The target is a putative pre-16S rRNA nuclease from Bacteroidota, possibly one domain of the full protein.

Target sequence: MGRILAIDYGLKRCGIAVTDVLGMIPGGLCTVATYTLEKFLSDYIAKEPIDLILVGYPRQMNGQESESMAKIRPFVEKLKKKYPDIPVEYEDERFTSVLAQRSIIEAGIPKMKRRNKGLVDEVSAVIILQSYLERKDYRSSF

Starting nanobody, numbered sequentially along the chain: QVQLQESGGGLVQAGGSLRLSCAASGNIISFLTMGWYRQAPGKEREFVAAILIFSRTYYADSVKGRFTISRDNAKNTVYLQMNSLKPEDTAVYYCASPGSDYWGQGTQVTVSS

This is the structural model for those sequences.
């Protein structure tokens, strides 16, 4: 049994969420600077069992290439090579930032903290992970 | 830092009810997704219920229809209403924010036949 880890990959910051070791309950872990992400993952995977890594997949709009996607694809390929026993999958992240802001307001988080970009990134990663678990019916097949 | 404190456990006859509470302090993000687990002597810790973002709820099959998880954001408290209790529900109940590995100390629930 191992955790599922989700990454909201941004050009400057990455939000990170994980499940418990049973893969049942998603939760926010942290936000890291993007240039530190590989070090963070190396350290975390060394101490925690990870069964799956999800990477948010920004949808392309009107045919224009996303600058984020040009960075995400090489990162994912590097992960697959470094951790061949851990599947890496993309997860649709449309609307995750809007939904993250709504969930923060609903939880009653103070306005000053709601403007923290790291908070929004971390909650967006939780939404990516929760969406995956709901789609897969993490107690049984959907 | 998150501190989680369970309360509301006790001894109850089969068919009875208990309401567990989990008060959270510290990092509010950990409160967005919370769950209950339980562990009986000699058994592995098992999932009971979760309340997630947008108040989505999930339950283990063994407790569906009998247990209800809810949340009071103003009090930073998660509840587990346990109805129609059975001796098989006897365990230490833990609340958790497991992504950050925060666990409460547990509260004992004992259901007598």

All structures and effects on binding described here are predictions, plausible but never measured.

The first candidate, combining F54Y, Y58A and P98L, appears to impair predicted binding relative to the starting design, which remains the template. In CDR2, Ala58 gives up the tyrosine's hydrogen bond to target Glu134, and Tyr54 keeps target Leu99 but loses Ser103. In CDR3, Leu98 trades a backbone hydrogen bond to target Arg3 for one to Gly28. The reduced CDR2 contact may account for the decline.

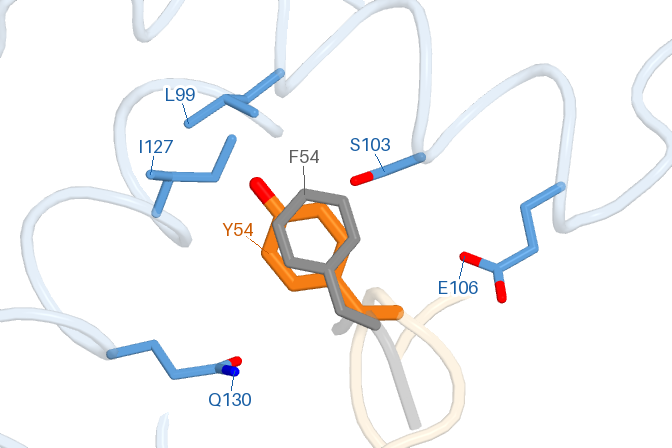
F54Y near target Leu99 and Ser103, with the old side chain gray, the new one orange and target residues blue. Throughout, dashed lines are the polar contacts of just the one model drawn; the discussion ignores those that don't recur across predictions.

With T33I, F54G, S55G and Y58R, predicted binding suffers, and the template stands. Arg58 forms a salt bridge with target Asp137, but Ile33 in CDR1 cannot make the threonine's hydrogen bond to the backbone of target Pro26. Gly54 abandons target Leu99 and Ser103, and adjacent glycines may also loosen CDR2.

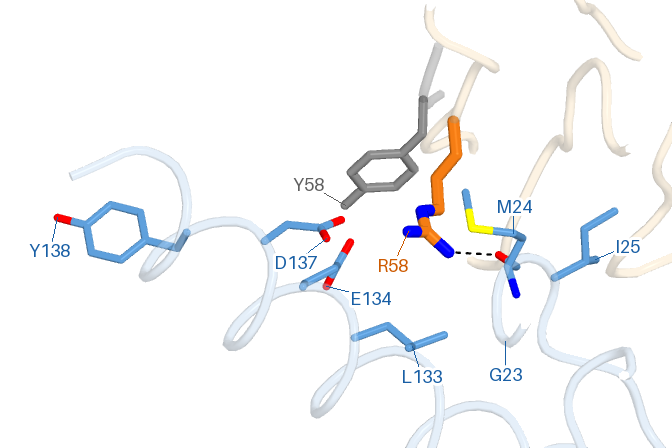
Y58R near target Met24, Glu134 and Asp137.

For the M34V and G35S variant, binding is expected to deteriorate, so neither replacement is kept. Both original CDR1 residues only graze target Ile25, yet the pose shifts and framework Tyr37 loses its packing against target Leu22 and Ile25. The effect is perhaps indirect, through the nanobody's own structure.

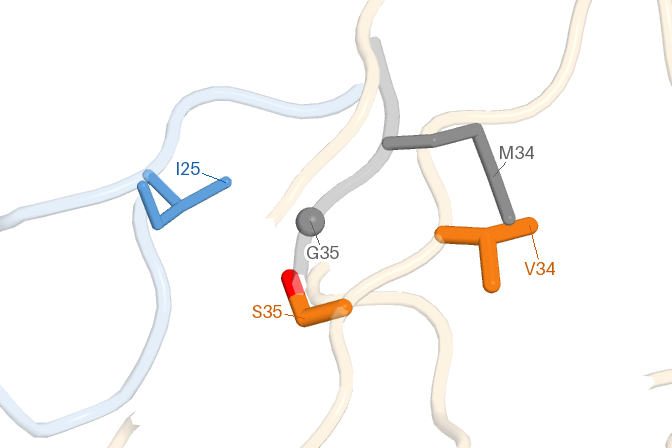
G35S and M34V beside target Ile25.

The combination of L32Y, I53G, Y58K and G99H appears to impair predicted binding severely and is discarded. No reliable pose emerges, so only the former contacts offer clues. Gly53 removes a side chain that lay against target Val126 and Ile127, while His99 adds bulk to CDR3 where glycine sat close to target Val18 and Gly28.

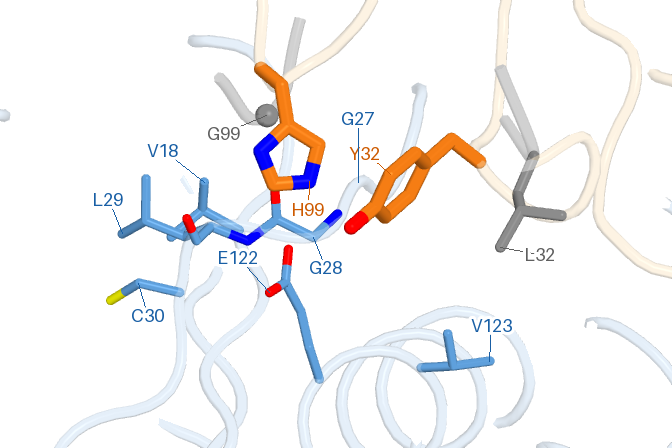
G99H and L32Y overlaid on the template's pose, near target Val18, Gly28 and Val123.

With I28K, L52K, I53S and G99F, predicted binding suffers greatly, leaving the template in place. The complex again cannot be modelled with confidence. Charged or polar groups replace hydrophobic side chains that met target Ile109, Pro26 and Val126, and a ring replaces binder Gly99. Any of these could be responsible.

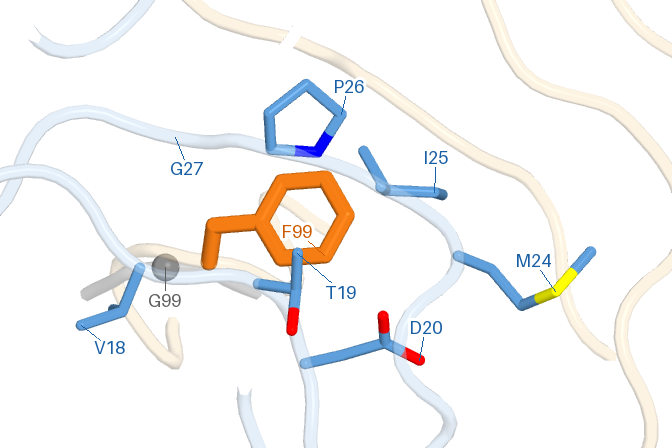
G99F overlaid on the template's pose, near target Val18, Thr19 and Gly27.

For the Y58N and G99W variant, binding is expected to deteriorate sharply, and the pair is dropped. Asn58 loses the hydrogen bond to target Glu134. Trp99 finds target Leu29, but its neighbours Pro98 and Ser100 lose their hydrogen bonds to target Arg3 and Gly28, suggesting that the large ring displaces CDR3.

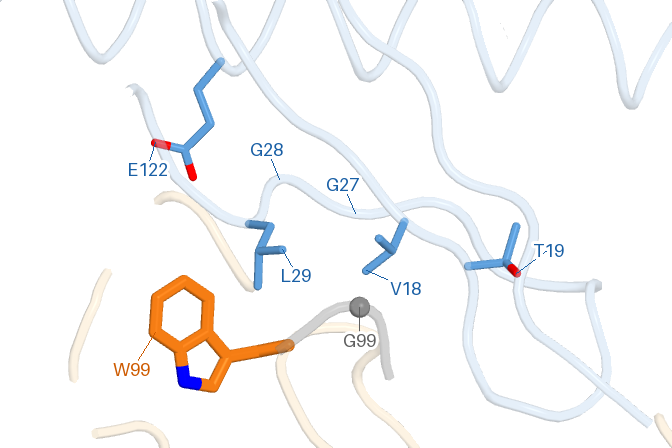
G99W near target Val18, Gly28 and Leu29.

Together, F31L, I53L and P98G appear to improve predicted binding, and this candidate becomes the template. Leu53 preserves the packing against target Val126 and Ile127 and the backbone hydrogen bond to Gln130, and binder Phe54 now reaches Ile127 too. Leu31 makes no persistent contact, however, and Gly98 surrenders the proline's interactions. The contacts do not readily explain the gain.

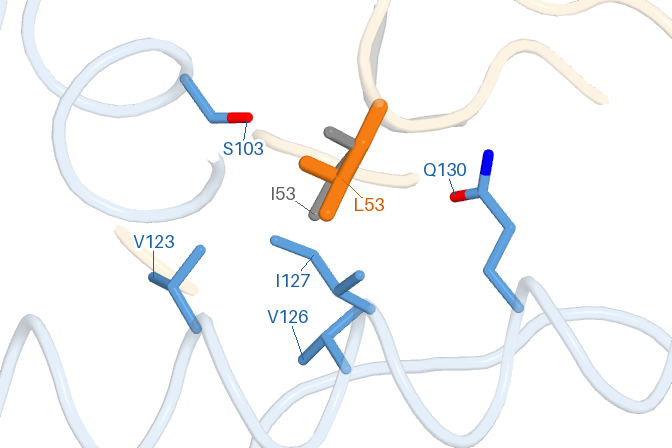
I53L near target Val126, Ile127 and Gln130.

With L32Y and L52E, predicted binding suffers heavily, and neither is retained. Tyr32 gains packing against target Ile109. Glu52 forms a salt bridge with target Arg139, but also brings a negative charge close to target Glu134, a repulsion that may outweigh the new pairing.

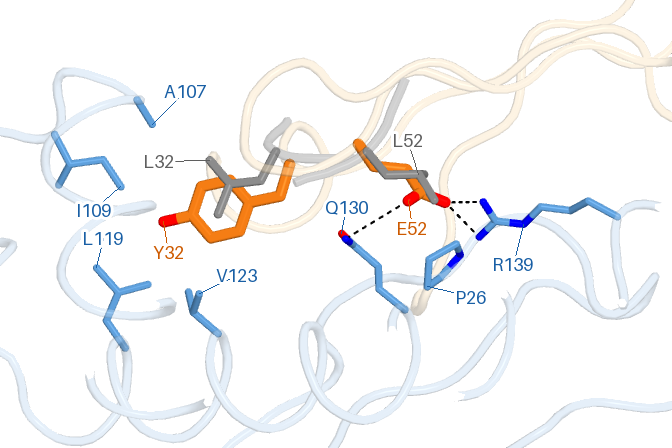
L52E and L32Y near target Pro26, Ile109 and Arg139.

For the F54L and Y58R variant, binding is expected to improve, and both enter the template. Leu54 fits against Leu99, Arg102 and Ser103 on a target helix. Arg58 exchanges the hydrogen bond to target Glu134 for a salt bridge with Asp137, a hydrogen bond to the Met24 backbone and packing on Leu133. A long, basic side chain seems suited to this acidic patch, so its earlier setback may reflect the replacements that accompanied it.

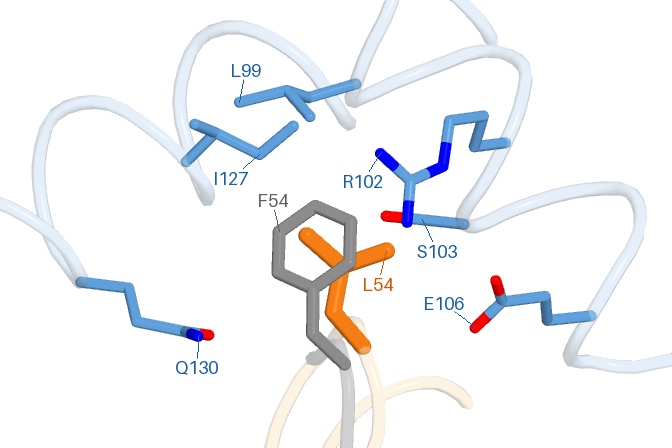
F54L near target Leu99, Arg102 and Ser103.

The set G35T, L52R, L53F and R56K appears to impair predicted binding drastically and is not adopted. No dependable pose is available to explain this. Arg52 and Phe53 might crowd the target surface around Gln130 where two leucines fitted, and Lys56 may not reproduce the arginine's salt bridge with target Glu134.

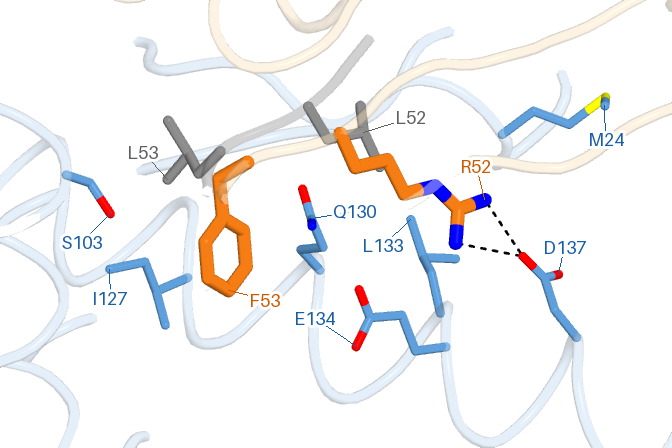
L53F and L52R near target Ile127, Gln130 and Glu134.

With S30A, L32T, T33P and S100R, predicted binding improves, and all four are carried forward. Where serine had no stable contact, Arg100 forms a salt bridge with target Glu122 and hydrogen bonds to the backbone of Gly28 and Leu29. In CDR1, Pro33 trades a hydrogen bond for packing on target Pro26 and Val126, Ala30 meets Ala107, and Thr32 stays clear. Binder Leu31 now settles against target Ile104, Ala107 and Ile109, although binder Ile28 and Ile29 lose packing. Either loop could supply the gain.

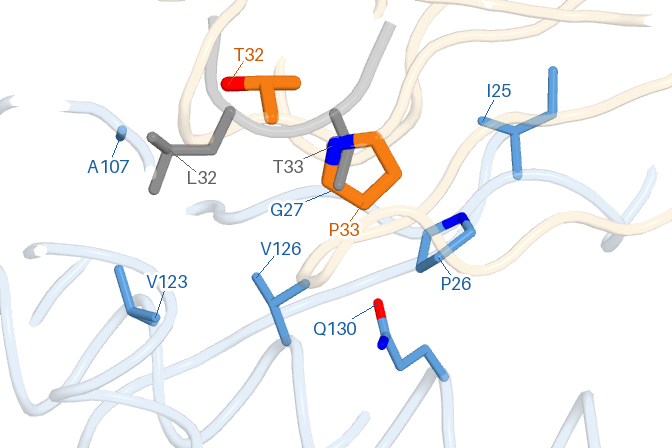
T33P and L32T near target Pro26, Val123 and Val126.

For the variant carrying L54N, G99Y, R100S and D101E, binding is expected to deteriorate, so the template is unchanged. Asn54 hydrogen bonds to target Ser103 but forfeits the leucine's packing. Tyr99 loses the backbone hydrogen bond that glycine now makes to target Val18, and Ser100 loses all the arginine's contacts. Glu101 preserves the aspartate's salt bridge with target Arg3, making it a less likely cause.

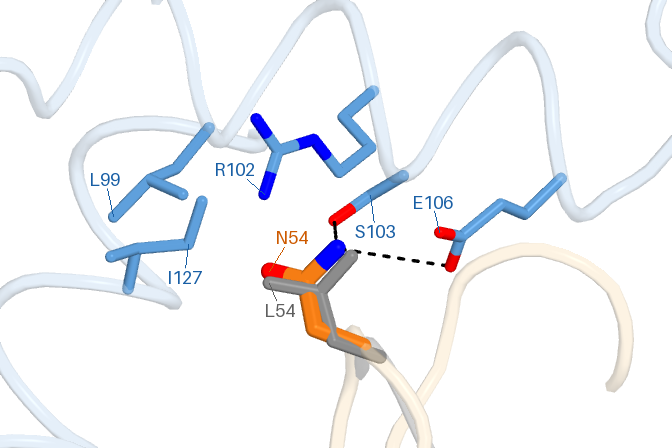
L54N near target Leu99, Arg102 and Ser103.

The pair L52H and D101Q appears to have little effect on predicted binding and is not carried forward. His52 keeps the leucine's packing and adds a hydrogen bond to target Glu134. Gln101 replaces the salt bridge with hydrogen bonds to target Arg3 and the Val21 backbone. Both positions seem to tolerate these polar residues, though opposing effects could cancel.

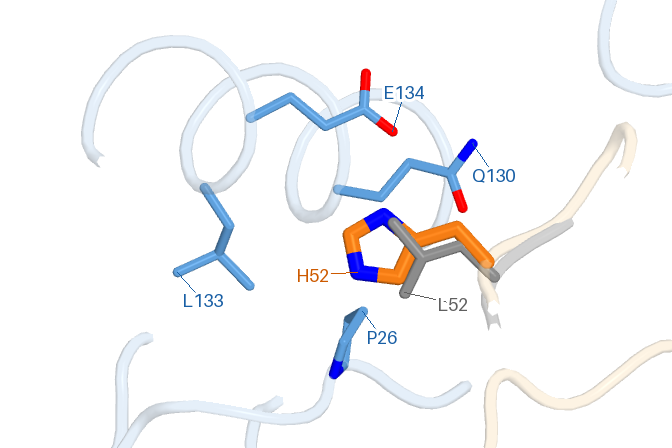
L52H near target Pro26, Gln130 and Glu134.

With L52I, G99L and D101E, predicted binding suffers, and the template is retained. Ile52 touches the same target residues as leucine, which points to CDR3. There, Leu99 loses the hydrogen bond to target Val18, Glu101 no longer reaches target Arg3, and Arg100 loses its bond to target Gly28. A side chain at position 99 may again be unseating the loop.

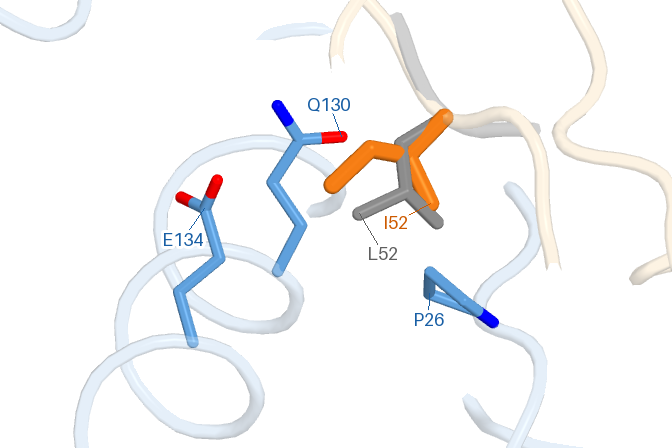
L52I near target Pro26, Gln130 and Glu134.

For the variant with L31M, R58W, A96H and R100N, binding is expected to deteriorate, and none is kept. Met31 remains on the target's hydrophobic patch, His96 in CDR3 meets target Ile25, and Trp58 packs broadly and hydrogen bonds to target Glu134. The salt bridges to target Asp137 and Glu122 both disappear, however, and the added packing apparently does not compensate.

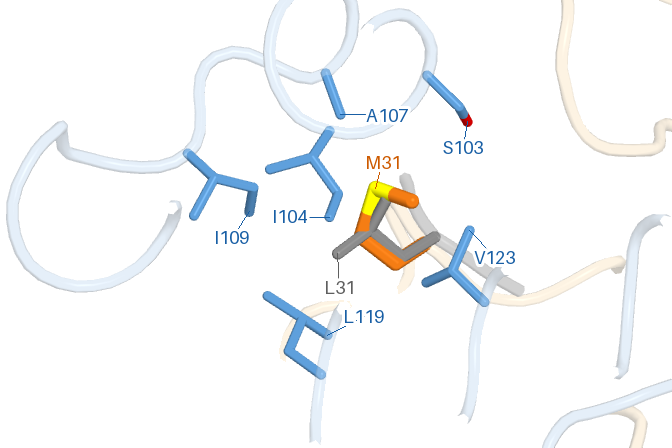
L31M near target Ile104, Ile109 and Val123.

The best design is therefore the eleventh candidate, which carries S30A, F31L, L32T, T33P, I53L, F54L, Y58R, P98G and S100R. It has a confidently modelled interface and is predicted to bind far better than the starting nanobody.

Final sequence: QVQLQESGGGLVQAGGSLRLSCAASGNIIALTPMGWYRQAPGKEREFVAAILLLSRTRYADSVKGRFTISRDNAKNTVYLQMNSLKPEDTAVYYCASGGRDYWGQGTQVTVSS

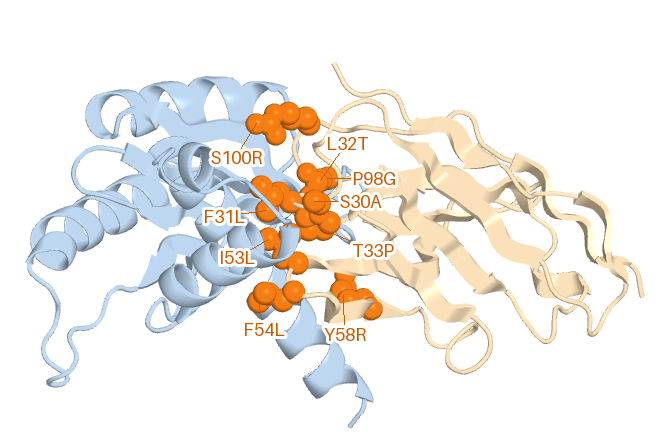
The final complex, with the target pale blue, the binder pale orange and side chains that differ from the start as orange spheres.

The predictions favor a binder that combines hydrophobic packing with complementary charges, although no replacement is tested alone. Leucines at binder positions 31, 53 and 54 cover the target surface around Ile104, Val126 and Leu99, respectively, while Pro33 and a leucine or histidine at 52 meet target Pro26. Framework Tyr37 and Phe47, never varied, hold the target loop containing Met24 and Ile25. Arginines at 56, 58 and 100 pair with target Glu134, Asp137 and Glu122, and aspartate or glutamine at 101 engages target Arg3.

The predictions also favor glycine at binder position 99, where the backbone approaches target Val18, since every candidate with a larger residue there fares worse. Other features to avoid, on the same combined evidence, are a charge at 52, glycine or polar residues at 53 and 54, added bulk at 35, and the loss of the arginine salt bridges.